Q: The target is the transcriptional regulator MraZ from Mycoplasma genitalium: MLLGTFNLTLDNKNRISLPAKLRSFFDSSIVINRGFENCLEIRKPADFESYFQTFNNFPNTQKDTRTLKRLIFANANLVELDSANRILIPNNLISDAKLDKEIVLIGQFDHLEVWDKVQYEQYLASSESLETVAERMKDAK

The starting antibody Fv, numbered sequentially along each chain, is: VH: QVQLVQSGAEVKKPGSSVKVSCKASGYSSTDYAFSWVRQAPGQGLEWIGGIDLENGKTNYNAKFQGRVTITVDKSTTTAYMELSSLRSEDTAVYFCARGVKFFLSGVMTVWGQGTTVTVSS VL: DIQMTQSPSSLSASVGDRVTITCKASQSIDEKVAWYQQKPGKAPKFLIYAAYLKYSGVPDRFSGSGSGTDFTLTISSLQPEDFATYFCQQLYSSPQTFGQGTKLEIK

In silico complex, binder last:
């Protein structure tokens, strides 16, 4: 179960070090893909397959389903962790998330989000209150 | 940074056995499966079988059932493939490969360098 | 066993060309196809699973497509280092058979 917020640095080879608290959740491989709000997402490969399969419950004849799959999955990458538990982030995903030196990792139970620190702080500053968002989700069902 | 290093080339006589090793280096876990694939000279790829590193369960291509044994030593992260009753048509390069278990069953994401086995009388 | 039939068996193309290699399964395998590149004297390298999962370091010019029985690997702008033999593999059922290969020659 992935929880918490971790401040990291992207090194000059575009790698981030997986925090020690999170290392037992992951084996030697991860899948990284584009997430919502220009973050990236990191999953165990099995969890990525389960996540992808939730989209296969929708017919490919729906235009929005095809569009969403292309936006999220076309650049998904299987990445091996190195011996120092570092993750090399592909260059195109660095650009997509506008990652600079300072990185925030956020636990989301079954995946991590990877944010540029400035982008994340701006996202939080513009976000609605916990109460407002929670009430809307009850209604949306 | 995961690498698979295979044992060296073998020259064998018909009727004998060969055992090829495949050691994973870098870092490793029990979430891998090892697969063995061969390629005869000038031919395509043929899946032989695989083994789940965690529980040691094997799955073999029926073509090789009874002649092939795949094992794993968890403590050294080394897989072995033994092929018995060798024939001249078993002459091939034998590759080990591994993939992430529970994700892409059977996908071979990292490959060894290959081991040439020559069977001649 | 599920048979995977690749076409063409060989082809020649120029740098910058768009190249398409197809693989046809003898029965539906959903999206469960993998593509590999093999250079002479080397082990195969995994490229793409299905239409959406690339191995780290695979160039953007490589893409996969298809479902059911008909699958395609596309190289959008051929480079000199793409000279190789390409294999598809079905991952639907054991034995996880390979196509016979497509040899790509660069002029």

A: All structures and binding outcomes here are computed predictions, not measurements.

Q: Light-chain Lys32 has no steady contact with the target. How does K32Y change binding?

A: It erodes predicted binding. The candidate has no reliable pose, so contacts cannot explain the loss. The starting design remains the template.

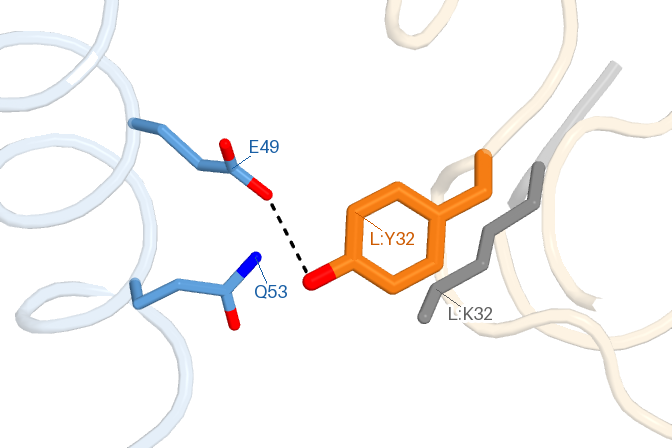
Light-chain K32Y near target Glu49 and Gln53, with the old side chain gray, the new one orange and target residues blue. Only one of the repeated predictions is pictured each time, with dashes for its possible hydrogen bonds; a bond that most other predictions lack is treated as absent in the text.

Q: Heavy-chain Asp31 lies against the like-charged target Asp27, heavy-chain Tyr32 hydrogen-bonds to target Ser28, and light-chain Tyr55 rests on target Leu78. Will heavy-chain D31S/Y32F with light-chain Y55Q engage the target more strongly?

A: No, less strongly in the prediction, and the pose is uncertain. The candidate gives up a hydrogen-bonding hydroxyl and an aromatic ring, but the blame cannot be assigned to one change.

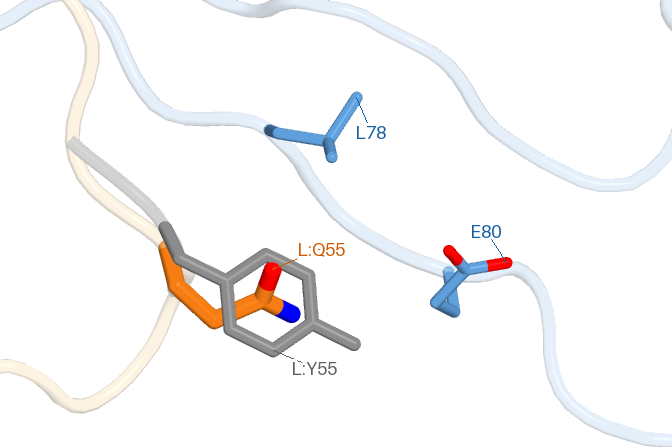
Light-chain Y55Q beside target Leu78 and Glu80.

Q: How would light-chain Y55Q alone, replacing that ring on target Leu78, change the interaction?

A: It is predicted to weaken it greatly, leaving no convincing pose. A flexible, polar glutamine probably covers the leucine less well than tyrosine does.

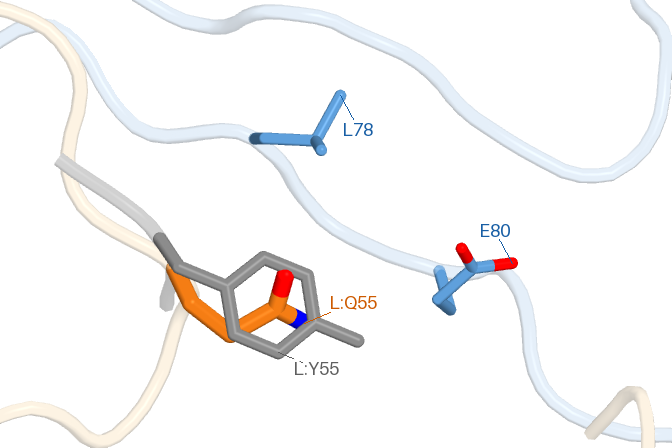
Light-chain Y55Q with target Leu78 and Glu80.

Q: Heavy-chain Phe103, in CDR-H3, touches target Pro45, Ala46 and Glu49. Does the F103L candidate hold on more tightly?

A: Seemingly not; its modelled grip stays similar, and the template stands. Leucine meets target Pro45, Phe48 and Glu49, suggesting that this helix does not need an aromatic partner here.

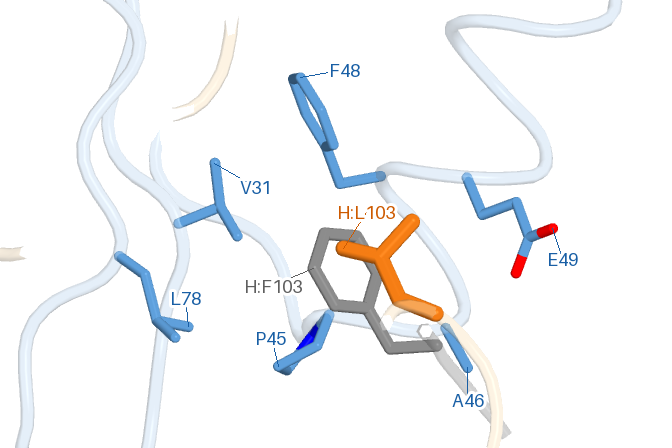
Heavy-chain F103L among target Pro45, Ala46, Phe48 and Glu49.

Q: Heavy-chain Tyr27 contacts target Ser28 and Leu81 through Ser83, hydrogen-bonding to the Leu81 backbone. Light-chain Tyr52 meets target Phe52 and Phe73, and light-chain Lys54 pairs backbones with target Ala76 and Leu78. What does heavy-chain Y27T with light-chain Y52V/K54V do to binding?

A: It sharply erodes computed binding, and no dependable pose emerges. Replacing two large rings with short branched side chains plausibly costs packing, though no change is isolated.

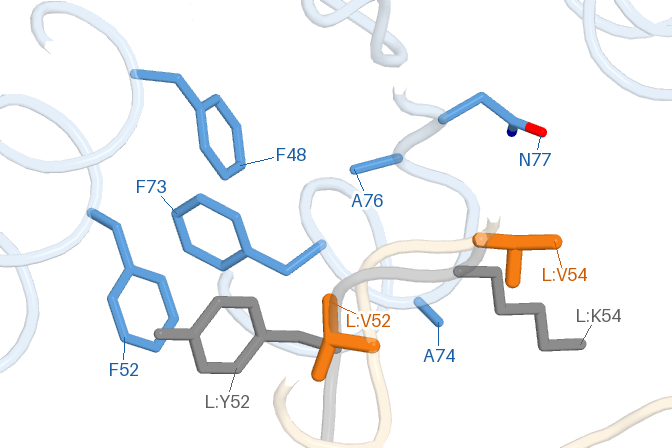
Light-chain Y52V/K54V near target Phe52, Phe73, Ala76 and Asn77.

Q: Back at heavy-chain Phe103, on target Pro45, Ala46 and Glu49, will F103D let the binder engage more strongly?

A: No, about as strongly by prediction, so it is not kept. Aspartate sits against the like-charged target Glu49. New hydrogen bonds elsewhere, including one from light-chain Tyr52 to that glutamate, may offset the repulsion.

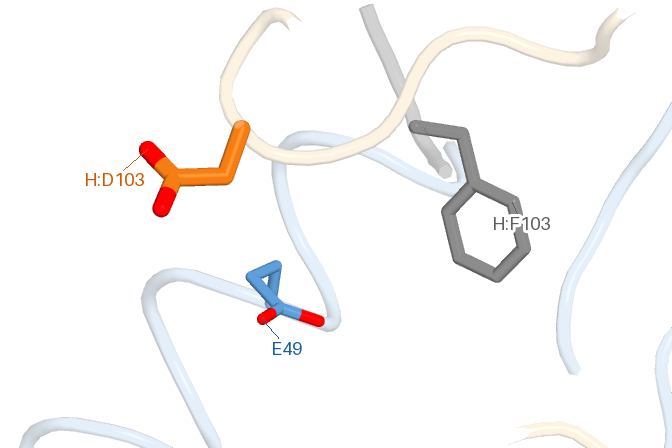
Heavy-chain F103D beside target Glu49, with the old binder laid onto the new pose.

Q: Heavy-chain Asp52, in CDR-H2, makes no consistent target contact. How would D52N change the interaction?

A: It is expected to weaken it. No trustworthy pose results, and the contacts offer no explanation.

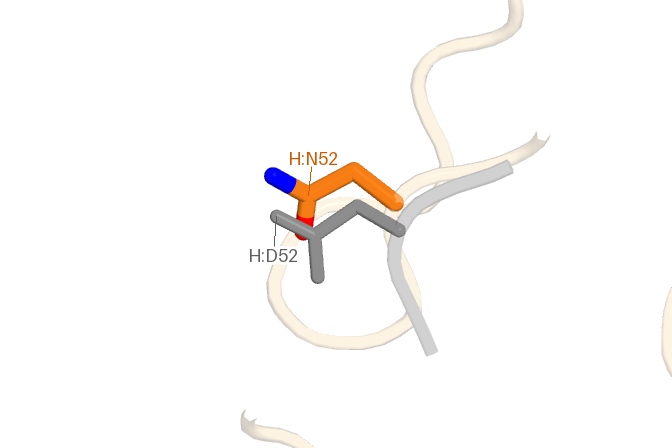
Heavy-chain D52N, with no target residue close enough to draw.

Q: Heavy-chain Ser28 lacks steady contacts, heavy-chain Phe103 lies on the helix bearing target Glu49, and light-chain Glu31 grazes target Phe52 and Asn56. Does heavy-chain S28A/F103T with light-chain E31D hold on more tightly?

A: Seemingly yes, by a slight predicted margin, and it becomes the template. Heavy-chain Thr103 hydrogen-bonds to target Glu49 through both backbone and side chain, and light-chain Lys32 gains a salt bridge to the same residue. Heavy-chain Ala28 and light-chain Asp31 only brush target Asp27 and Phe52, respectively. Polar partners for the glutamate may help, but the changes cannot be credited separately.

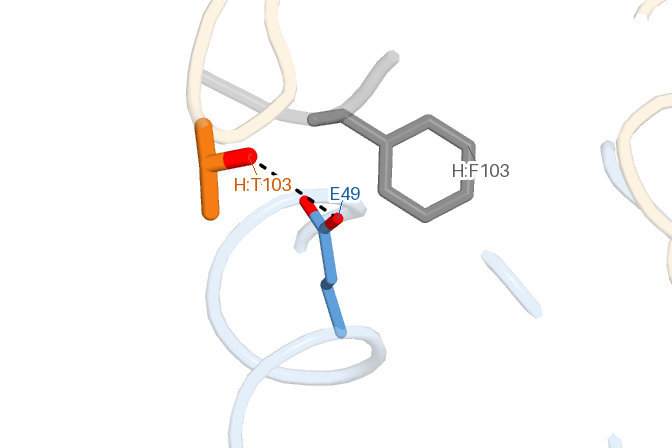
Heavy-chain F103T beside target Glu49, with the old binder laid onto the new pose.

Q: Light-chain Ser56 pairs its backbone with target Leu78 and touches target Val79. How does S56D affect binding?

A: It severely erodes predicted binding, with no credible pose. A carboxylate probably pays heavily for shedding water beside this hydrophobic strand.

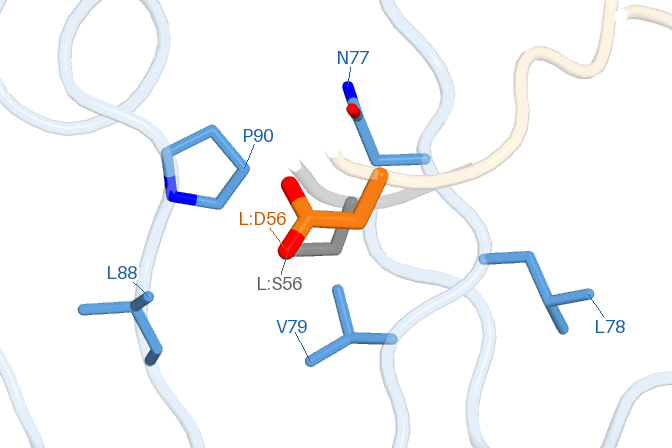
Light-chain S56D near target Leu78, Val79, Leu88 and Pro90.

Q: Light-chain Tyr55 now lies against target Leu78 and Glu80. Will Y55K engage the target more strongly?

A: No, less strongly in the model, and the pose is unresolved. Lysine could in principle pair with the glutamate, but here that apparently fails to repay the loss of the ring.

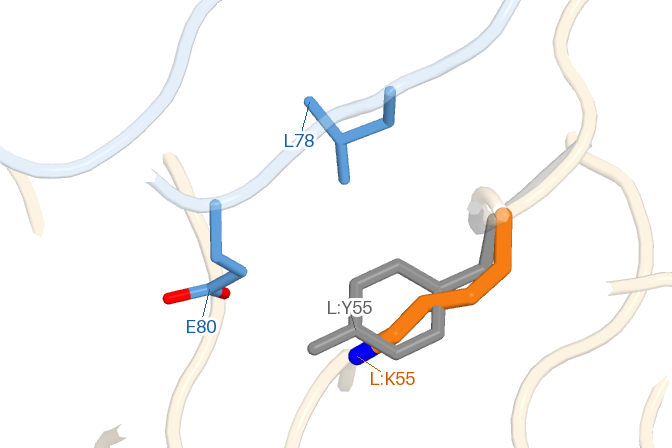
Light-chain Y55K beside target Leu78 and Glu80.

Q: Light-chain Asp31, in CDR-L1, only skims target Phe52. How would D31F change the interaction?

A: It is predicted to strengthen it, and this candidate becomes the template. The ring settles against target Glu49, Phe52 and Gln53. Light-chain Tyr52 regains a contact with target Phe73, while light-chain Lys32 loses its salt bridge. Covering the helix face and its aromatic residue likely outweighs that loss.

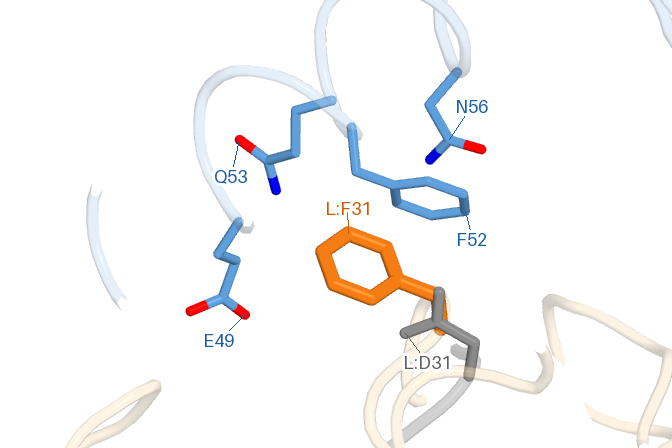
Light-chain D31F among target Glu49, Phe52, Gln53 and Asn56.

Q: In this template, light-chain Tyr55 still rests on target Leu78 and Glu80. Does Y55K hold on more tightly here?

A: Seemingly not; its computed grip stays similar, and tyrosine is kept. Lysine makes only glancing contact with target Asn77 and Leu78, but heavy-chain Tyr27 gains hydrogen bonds to the backbone of target Leu81 and Asp82, which may compensate. The cost of a change appears to depend on its template.

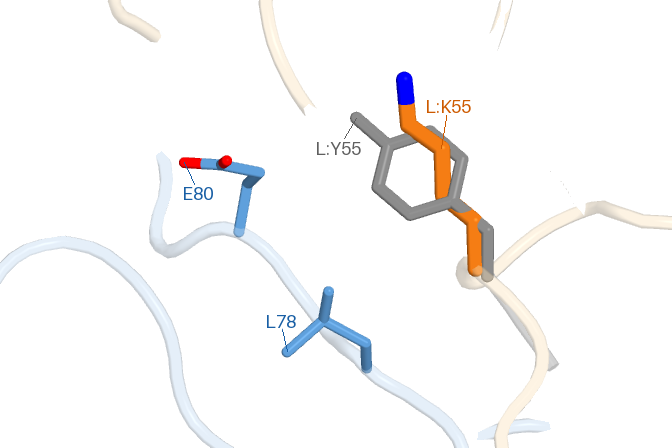
Light-chain Y55K with target Leu78 and Glu80.

Q: Light-chain Ser56 still bonds to the target Leu78 backbone and touches Val79 beside it. What does S56I do to binding?

A: It boosts predicted binding and joins the template. Isoleucine keeps the backbone bond and reaches target Val79, Leu88 and Pro90, while the light-chain Lys54 backbone gains a hydrogen bond to target Asn77. A hydrophobic patch would explain both this gain and the penalty for aspartate.

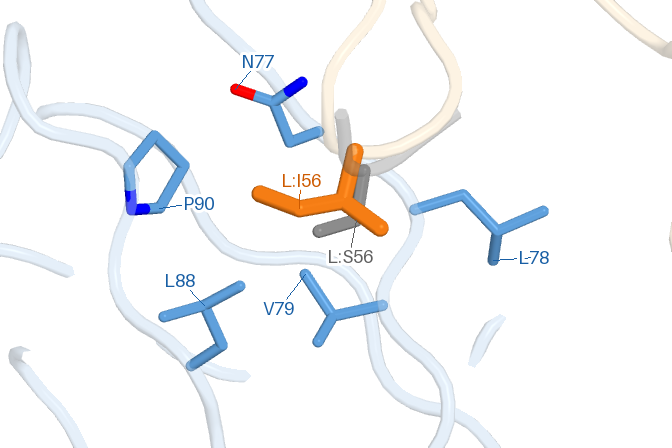
Light-chain S56I near target Leu78, Val79, Leu88 and Pro90.

Q: Light-chain Phe31 covers target Glu49, Phe52 and Gln53. Will F31E, restoring the starting residue, engage more strongly?

A: No, less strongly as modelled. Of those contacts, glutamate keeps only target Phe52. This supports the idea that a ring suits the site better than an acid, which may also be repelled by target Glu49.

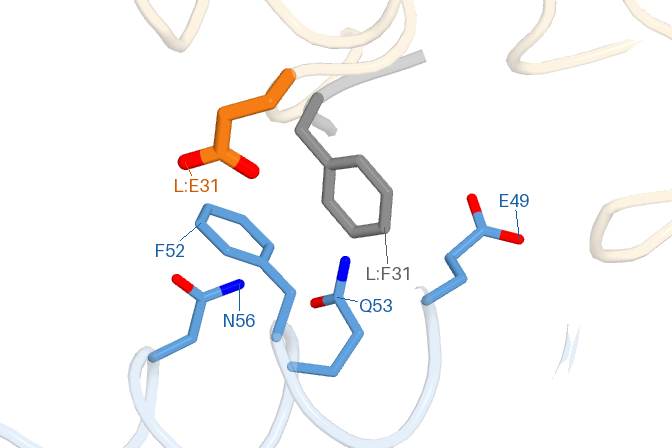
Light-chain F31E among target Glu49, Phe52, Gln53 and Asn56.

Q: With light-chain Tyr55 against target Leu78 and Glu80, how would Y55Q change the current template's interaction?

A: It is expected to weaken it. Glutamine scarcely reaches target Asn77, Leu78 and Glu80, and heavy-chain Asp31 loses its hydrogen bonds to target Ser28. Tyrosine's broad face seems the more dependable cover for this strand.

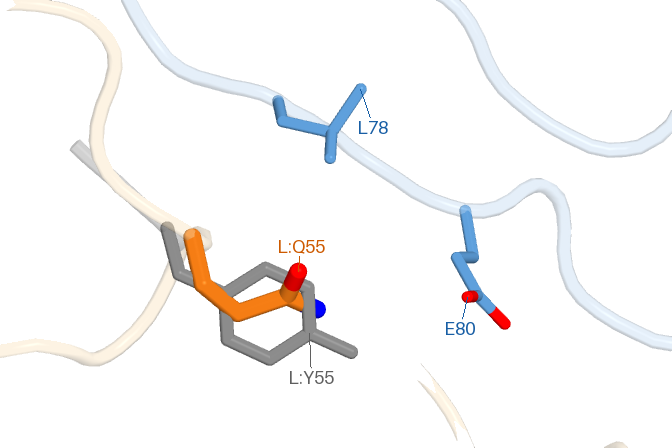
Light-chain Y55Q next to target Leu78 and Glu80.

Q: Heavy-chain Asp31 hydrogen-bonds to target Ser28 but sits against the negative target Asp27. Does the D31S candidate hold on more tightly?

A: Seemingly not; the predicted grip is similar, and the template stays. Serine removes the like-charge pairing and hydrogen-bonds to target Asp27 instead of Ser28, probably an even trade.

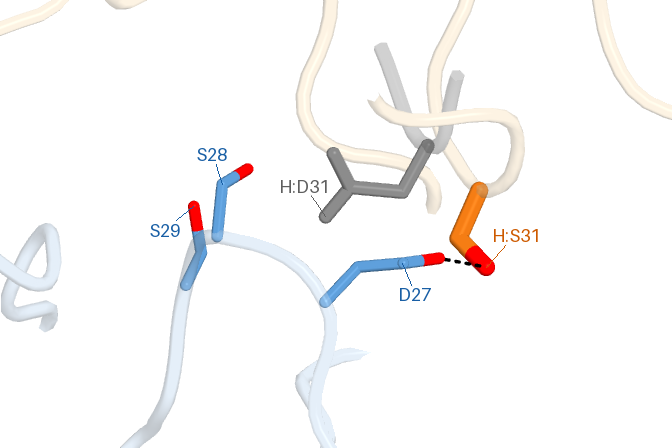
Heavy-chain D31S near target Asp27, Ser28 and Ser29.

Q: Which design comes out best overall?

A: The one carrying heavy-chain S28A/F103T and light-chain E31F/S56I relative to the start. It is predicted to bind far better than the starting design, with moderate confidence in its interface.

Its sequence is: VH: QVQLVQSGAEVKKPGSSVKVSCKASGYASTDYAFSWVRQAPGQGLEWIGGIDLENGKTNYNAKFQGRVTITVDKSTTTAYMELSSLRSEDTAVYFCARGVKFTLSGVMTVWGQGTTVTVSS VL: DIQMTQSPSSLSASVGDRVTITCKASQSIDFKVAWYQQKPGKAPKFLIYAAYLKYIGVPDRFSGSGSGTDFTLTISSLQPEDFATYFCQQLYSSPQTFGQGTKLEIK

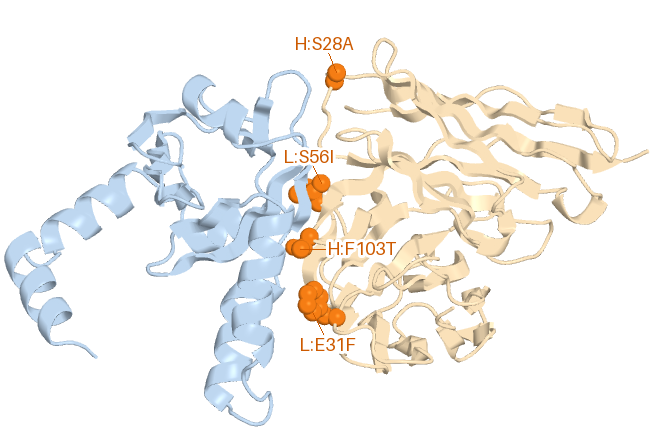
The whole final complex, with the target pale blue, the binder pale orange and side chains that differ from the start as orange spheres.

Q: What does this target want from a binder?

A: The predictions favor a CDR-L2 that pairs backbones with target Ala76 and Leu78 through light-chain Lys54 and Ile56, with light-chain Tyr52, Leu53 and Tyr55 covering nearby hydrophobic residues. The clearest gains come from an aliphatic side chain at light-chain position 56, against target Val79, Leu88 and Pro90, and an aromatic one at light-chain position 31, against target Phe52.

Heavy-chain Tyr27 lies on target Ser28 and Ser83, and heavy-chain Val100 and Phe102 cover target Pro45 and Leu78. Heavy-chain position 103 tolerates varied chemistry, with threonine offering hydrogen bonds to target Glu49, and heavy-chain position 31 accepts aspartate or serine.

The predictions disfavor acids at light-chain positions 31 and 56 and glutamine at light-chain position 55, where lysine is at best neutral. They also disfavor heavy-chain Y27T combined with light-chain Y52V/K54V and, for unexplained reasons, light-chain K32Y and heavy-chain D52N.